# Designing a minibinder against thioredoxin

The target is thioredoxin from leotiomyceta.

Target sequence: MSNVVTLKDKAEFDELLKSGRPVAVQAHAEWCGPCKAISPIFEKHSSNTSYSDIVFARFDTDEVADLSQELGIRSIPAFFAFKDGNKVDGVTGANPPALEALLKGLKAPNAEA

Starting binder: PLEVRAHRDRRGNWFFAFELEDGRAVRLRIPLGADASPAELERARREARRQARRYLRRYRRRR

Computed backbone of the complex, before any changes:
């Protein structure tokens, strides 16, 4: 079961950031072989109760070109972490350990300094 | 090894992409319409390989 929201335009992305919850976003495209390899891993994370506080989303860089340009995407897959509407981390490439590190860093720790 | 592949977009136009060893895929900017001849496609593929090699040189320098 996947809890990844598919964003159809930039307006949906902007609304998602207003939720106040941490957001993890995958940028992908249908032609992208490495995207297909890592997408199931991203989907598994979206169902992991350890990440239940994170909103998982994805968008197609060819379908939402304005968002792709705003995020400065030059290669895919790309993953972005947002907190309080601000980008706080990013990963490019099909790199499962790096993706997991991004998600762990996005979790809300107990008032850590 | 560098492998440049040709794809069709939703409108049927050609575009090219290649994959890097770190699991990234890059779309190249080479305009080629849906009605491209085999000769035009072959010429565009050669240009795509040149652009991909240029990208790879920059990628290795940034390491």
């Amino acid at each position: 079961m996947s809890n990844v929201v598919t964003l159809k335009d930039k307006a949906e992305f902007d609304e998602l950031l207003k939720s106040g919850r941490p957001v993890a976003v995958q940028a992908h495209a249908e032609w992208c072989g490495p995207c297909k390899a890592i997408s199931p891993i991203f989907e598994k994370h979206s169902s992991n109760t350890s990440y239940s506080d994170i909103v998982f989303a994805r968008f197609d860089t060819d379908e939402v070109a304005d968002l792709s340009q705003e995020l400065g995407i030059r290669s895919i897959p790309a993953f972005f972490a947002f907190k309080d509407g601000n980008k706080v981390d990013g990963v490019t490439g099909a790199n499962p350990p790096a993706l997991e590190a991004l998600l762990k860093g996005l979790k809300a720790p107990n008032a850590e300094a | 090894p560098l492998e440049v592949r040709a794809h069709r977009d939703r409108r049927g136009n050609w575009f090219f992409a290649f994959e890097l060893e770190d699991g990234r895929a890059v779309r190249l900017r080479i305009p080629l319409g849906a009605d491209a001849s085999p000769a035009e496609l072959e010429r565009a593929r050669r240009e795509a390989r040149r652009q991909a090699r240029r990208y790879l040189r920059r990628y290795r320098r940034r390491r």

All structures and binding outcomes here are computed predictions, not laboratory measurements.

## Step 1: N13D

What does N13D do in the binder's second strand?

Prediction: Predicted binding is essentially unchanged. Neither side chain makes a lasting contact with the target, so the added charge has no obvious partner. The starting design remains the parent sequence.

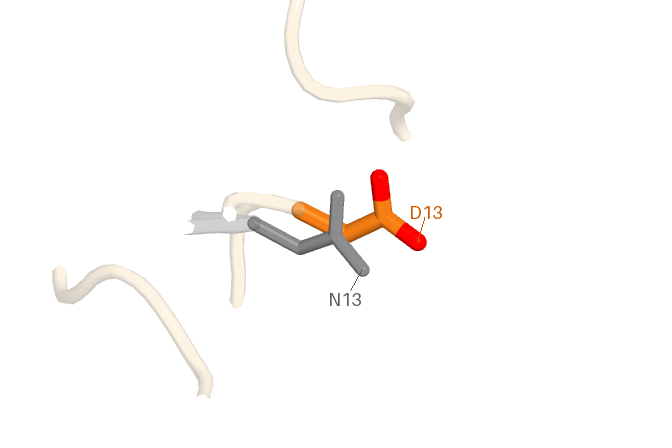
N13D with no target residue close enough to draw; close-ups show old side chains in gray, new ones in orange and target residues in blue. Only one of the repeated predictions is pictured each time, with dashes for its possible hydrogen bonds; the description keeps to bonds found in a majority of the models.

## Step 2: R24Y

How does the third strand respond to R24Y?

Prediction: The variant underperforms in silico and is dropped. Binder R24 hydrogen-bonds to target S75 and lies against S75, T92 and G93. The tyrosine variant cannot be placed reliably, perhaps because a rigid ring fits poorly where a flexible chain could bend.

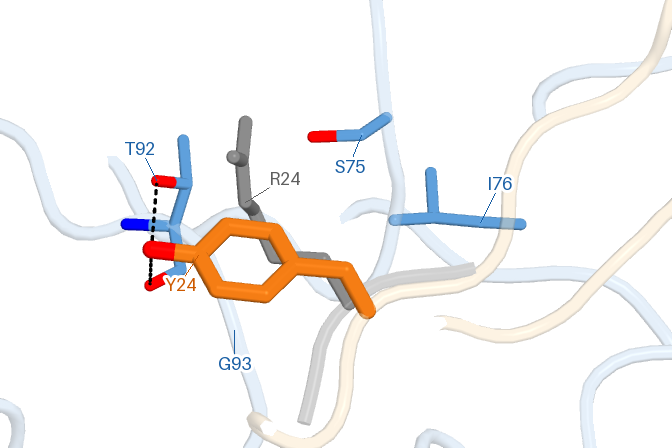
R24Y beside target S75, I76, T92 and G93.

## Step 3: R24S+I30R+R58E

What follows from R24S+I30R+R58E?

Prediction: Predicted affinity increases greatly, and this becomes the parent sequence. Binder S24 keeps the hydrogen bond to target S75 and trades T92 and G93 for contact with I76. Binder positions 30, in a loop, and 58, in the helix, stay off the interface. Serine is the likeliest contributor, though this step does not isolate it.

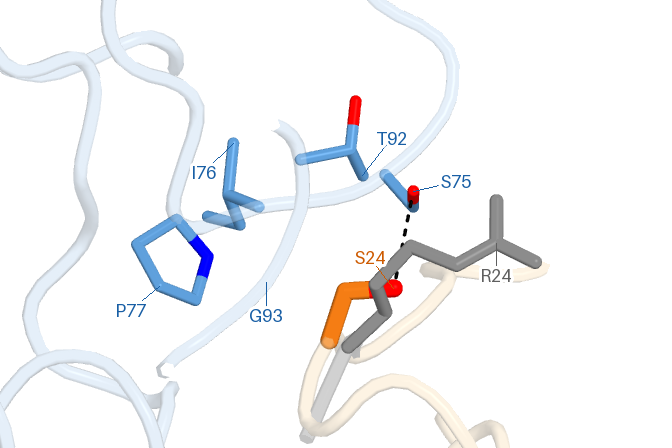
R24S beside target S75, I76, P77, T92 and G93.

## Step 4: S24V

What happens with S24V?

Prediction: The predicted effect is negative, so serine stays. Valine has no hydroxyl to bond with target S75 and only grazes the surrounding residues. Being fairly small is apparently not enough here.

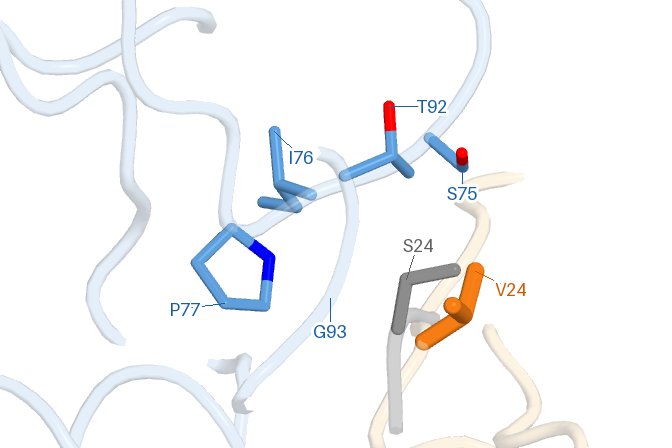
S24V beside target S75, I76, P77, T92 and G93.

## Step 5: G23N+S24R

How does G23N+S24R fare in the third strand?

Prediction: Predicted binding is sharply reduced, and the pair is discarded. Binder N23 keeps the backbone hydrogen bond to target A94 and adds packing there, while binder A25 gains target C32. Binder R24 still bonds to target S75 but exchanges I76 for T92 and G93. Either mutation could be responsible.

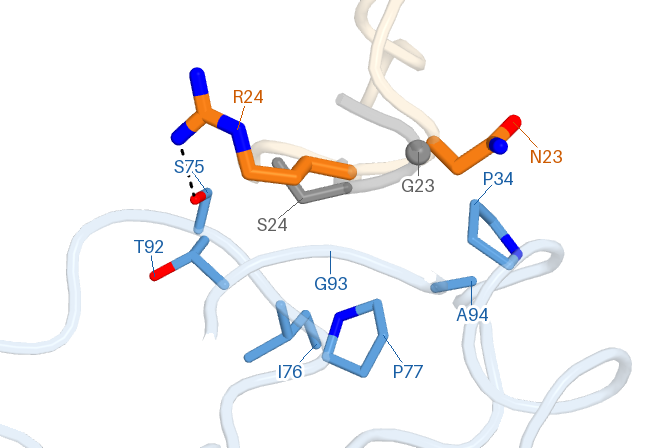
G23N+S24R beside target P34, S75, I76, P77, T92, G93 and A94.

## Step 6: L56V

What does L56V do in the binder's helix?

Prediction: It is predicted to stabilize the complex and joins the parent sequence. Neither residue holds a contact with the target, yet binder R10 regains its salt bridge with target E63, and binder V26 now rests against target S75. The shorter side chain may let the binder settle differently.

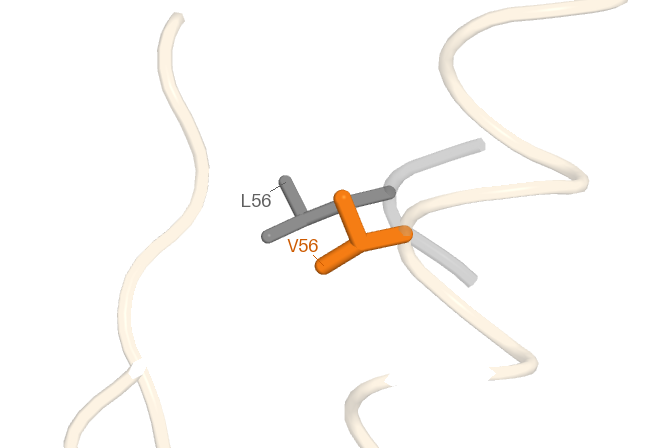
L56V, with no target residue close enough to draw.

## Step 7: R10K+R29D+P31G

What comes of the loop mutations R10K+R29D+P31G?

Prediction: The variant outperforms the parent sequence in silico and replaces it. Binder K10 keeps the salt bridge to target E63, without arginine's additional packing. Binder positions 29 and 31 have no stable target partner before or after, so the contacts leave the gain unexplained.

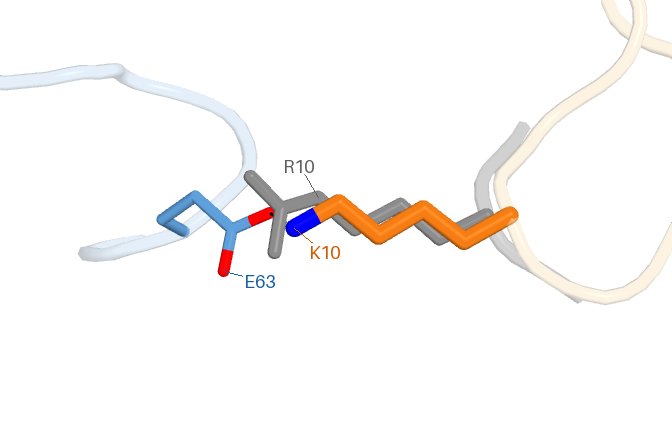
R10K beside target E63.

## Step 8: Q51E+Y59W

How does Q51E+Y59W in the helix affect binding?

Prediction: Predicted affinity increases, and both mutations carry forward. Neither position engages the target in either design. An effect on the binder's own fold is possible, but the contacts offer no explanation.

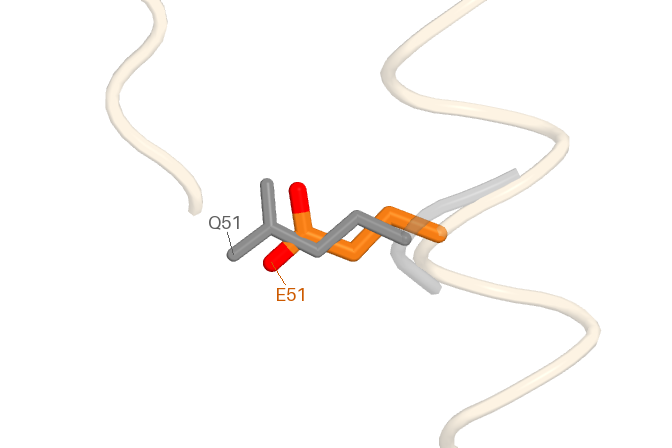
Q51E, with no target residue close enough to draw.

## Step 9: L20A+A25S+V26I

What do the strand mutations L20A+A25S+V26I bring?

Prediction: The predicted effect is strongly negative, and none is kept. Binder S25 retains the backbone hydrogen bond to target I76 and contact with W31, but loses P34. Binder I26 still meets target S75, whereas A20 loses leucine's faint contact with it and S24 stops packing there. A hydroxyl may suit the nonpolar surface at position 25 poorly, though the mutations are not separated.

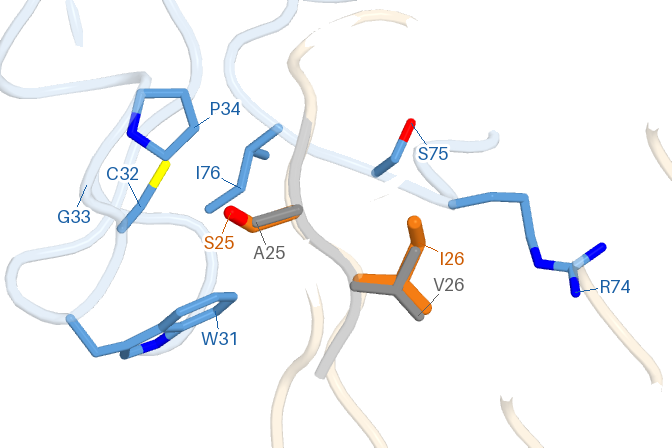
A25S+V26I beside target W31, C32, G33, P34, R74, S75 and I76.

## Step 10: A17E+S24A+A25I

Where does A17E+S24A+A25I lead?

Prediction: Predicted affinity decreases steeply, so the parent sequence stands. Binder E17 still meets target W31, A24 cannot hydrogen-bond to target S75, and I25 adds target C32. Elsewhere, binder E19 loses target P34 and binder G23 loses its backbone bond to target A94. The larger side chains may push the strands out of position.

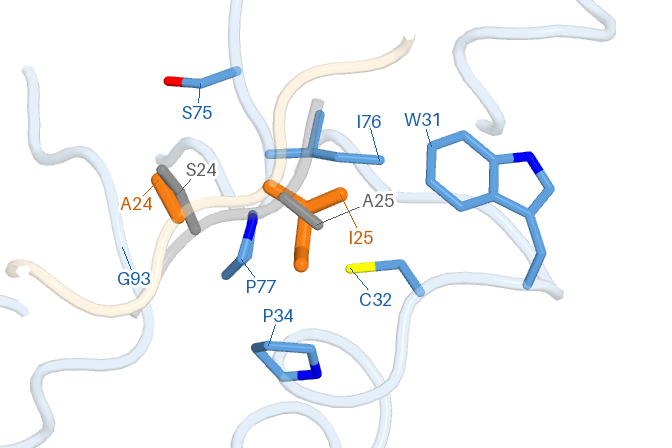
S24A+A25I beside target W31, C32, P34, S75, I76, P77 and G93.

## Step 11: G23I+V26Q

What is the effect of G23I+V26Q?

Prediction: The pair is predicted to destabilize the complex and is set aside. Binder I23 keeps the backbone bond to target A94, while Q26 reaches target R74 and hydrogen-bonds to S75. Binder E19 gains a bond to the backbone of target G33, and A25 meets target C32. However, binder S24 loses both its bond and its packing with target S75, which may outweigh these additions.

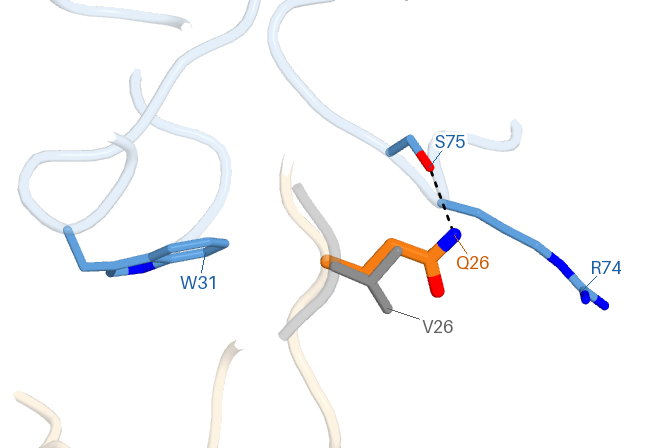
V26Q beside target W31, R74 and S75.

## Step 12: S24R

What does S24R do on its own?

Prediction: Predicted binding is greatly reduced, and serine is retained. Both residues hydrogen-bond to target S75, so that bond cannot be the whole story. Arginine reaches target T92 and G93 but gives up I76, suggesting that a compact fit matters more than reach. This supports a role for serine in step 3, and arginine could account for the loss in step 5.

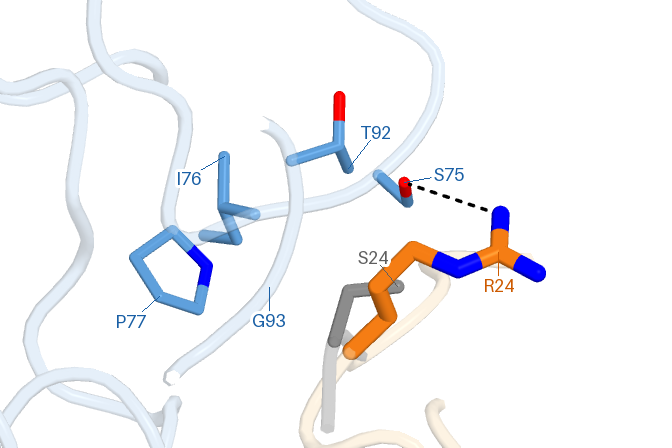
S24R beside target S75, I76, P77, T92 and G93.

## Step 13: F15M+E19D+R27Y

How do the strands take F15M+E19D+R27Y?

Prediction: The variant underperforms heavily in silico and is rejected. In the parent sequence, binder F15 and R27 lie against target W31, and E19 against target P34. Binder R27 also forms a salt bridge with target D62 and a backbone hydrogen bond to R74. Tyrosine cannot supply that charge, but with no dependable placement for the variant, the cause is uncertain.

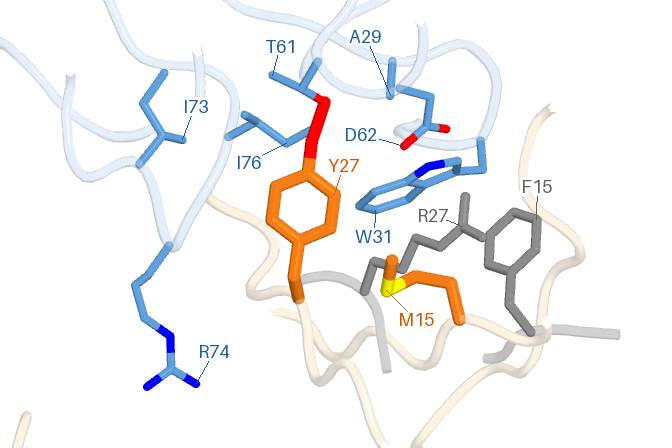
F15M+R27Y beside target A29, W31, T61, D62, I73, R74 and I76.

## Step 14: F15Y+E19V+Y55Q

What results from F15Y+E19V+Y55Q?

Prediction: Predicted affinity decreases markedly, and the parent sequence is kept. Binder Y15 and V19 preserve the contacts with target W31 and P34, respectively. In the helix, Q55 loses tyrosine's contact with target R74. Aromatic rings pair well with arginine, making this a plausible cause, though the strand mutations may contribute.

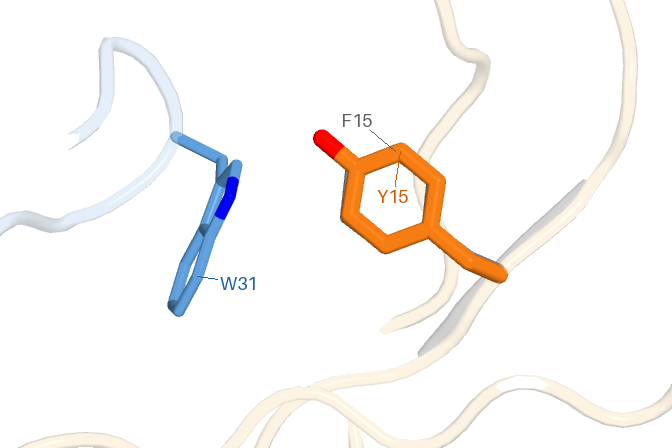
F15Y beside target W31.

## Step 15: V26A

What does V26A change?

Prediction: The predicted effect is negative, so valine stays. Binder V26 sits against target S75, whereas alanine only brushes W31, R74 and S75. Binder Y55 gains a hydrogen bond to the backbone of target R74, but binder R62 comes close to that like-charged residue. Lost packing and repulsion may both count.

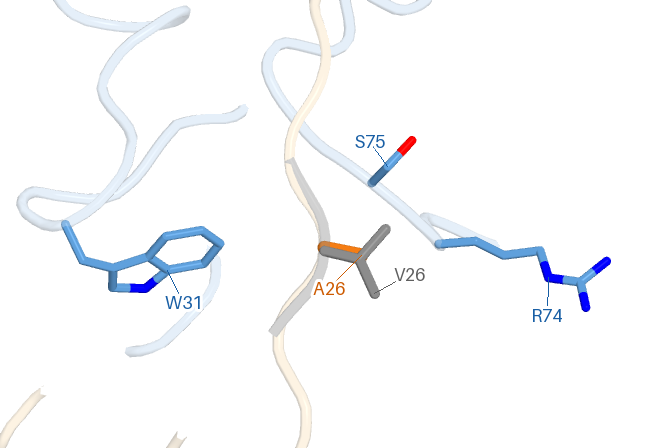
V26A beside target W31, R74 and S75.

## Step 16: K10D+S24N+R27I

How does K10D+S24N+R27I compare?

Prediction: It is predicted to destabilize the complex severely and is not adopted. No trustworthy bound arrangement emerges. The mutations remove the positive partners of target E63 and D62 and enlarge the binder residue beside target S75. Any of these could matter.

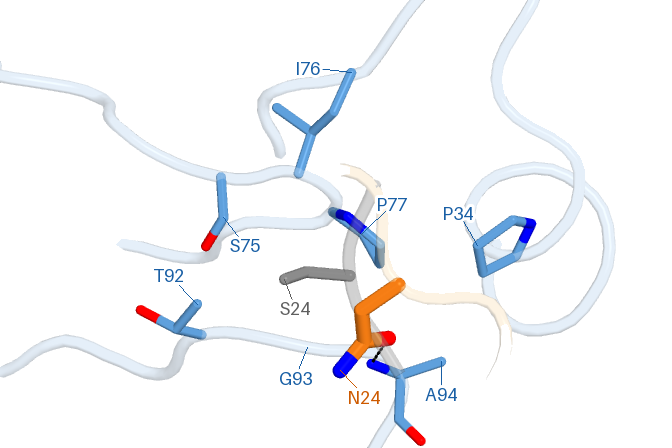
S24N beside target P34, S75, I76, P77, T92, G93 and A94.

## Step 17: S24F+R27Y

What happens with S24F+R27Y?

Prediction: Predicted binding is much reduced, and the parent sequence stays. The variant's position on the target is uncertain. Phenylalanine cannot make serine's hydrogen bond to target S75, nor tyrosine the salt bridge to target D62, but their separate costs are unknown.

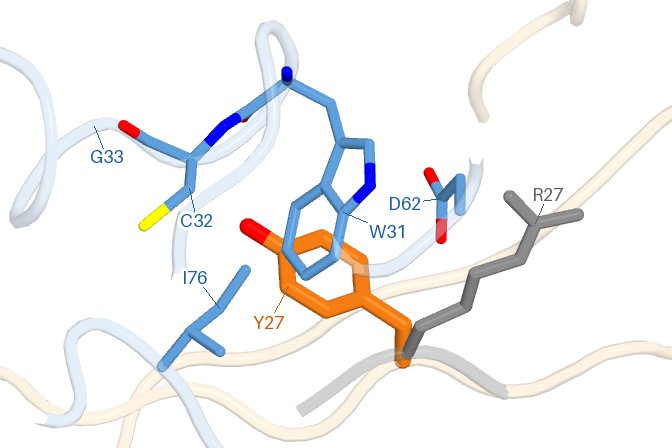
R27Y beside target W31, C32, G33, D62 and I76, with the variant laid onto the earlier design's pose.

## The resulting design

The best design comes from step 8 and carries R10K+R24S+R29D+I30R+P31G+Q51E+L56V+R58E+Y59W. It far outperforms the start in silico, with a confidently modelled interface.

Final binder: PLEVRAHRDKRGNWFFAFELEDGSAVRLDRGLGADASPAELERARREARREARRYVREWRRRR

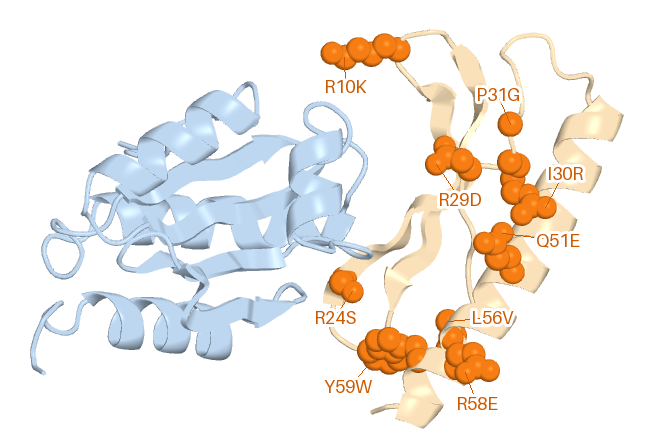
The final complex, with the target pale blue, the binder pale orange and side chains that differ from the start as orange spheres.

## What this target wants

The predictions favor a binder whose third strand forms backbone hydrogen bonds from G23 to target A94 and from A25 to target I76. Position 24 does best with serine, compact and able to bond to target S75; arginine, valine and tyrosine each lower predicted affinity on their own. Position 26 prefers valine to alanine against the same target residue.

Binder H7, F15, A17, A25 and R27 surround target W31, while E19 and A25 cover target P34. Positive side chains at binder positions 10 and 27 meet target E63 and D62, and the ring of binder Y55 meets target R74.

The predictions argue against enlarging binder positions 17, 23 and 25 or replacing R27 or Y55, although that evidence comes only from combined mutations. Added contacts do not guarantee better predicted binding, and positions away from the interface can improve it.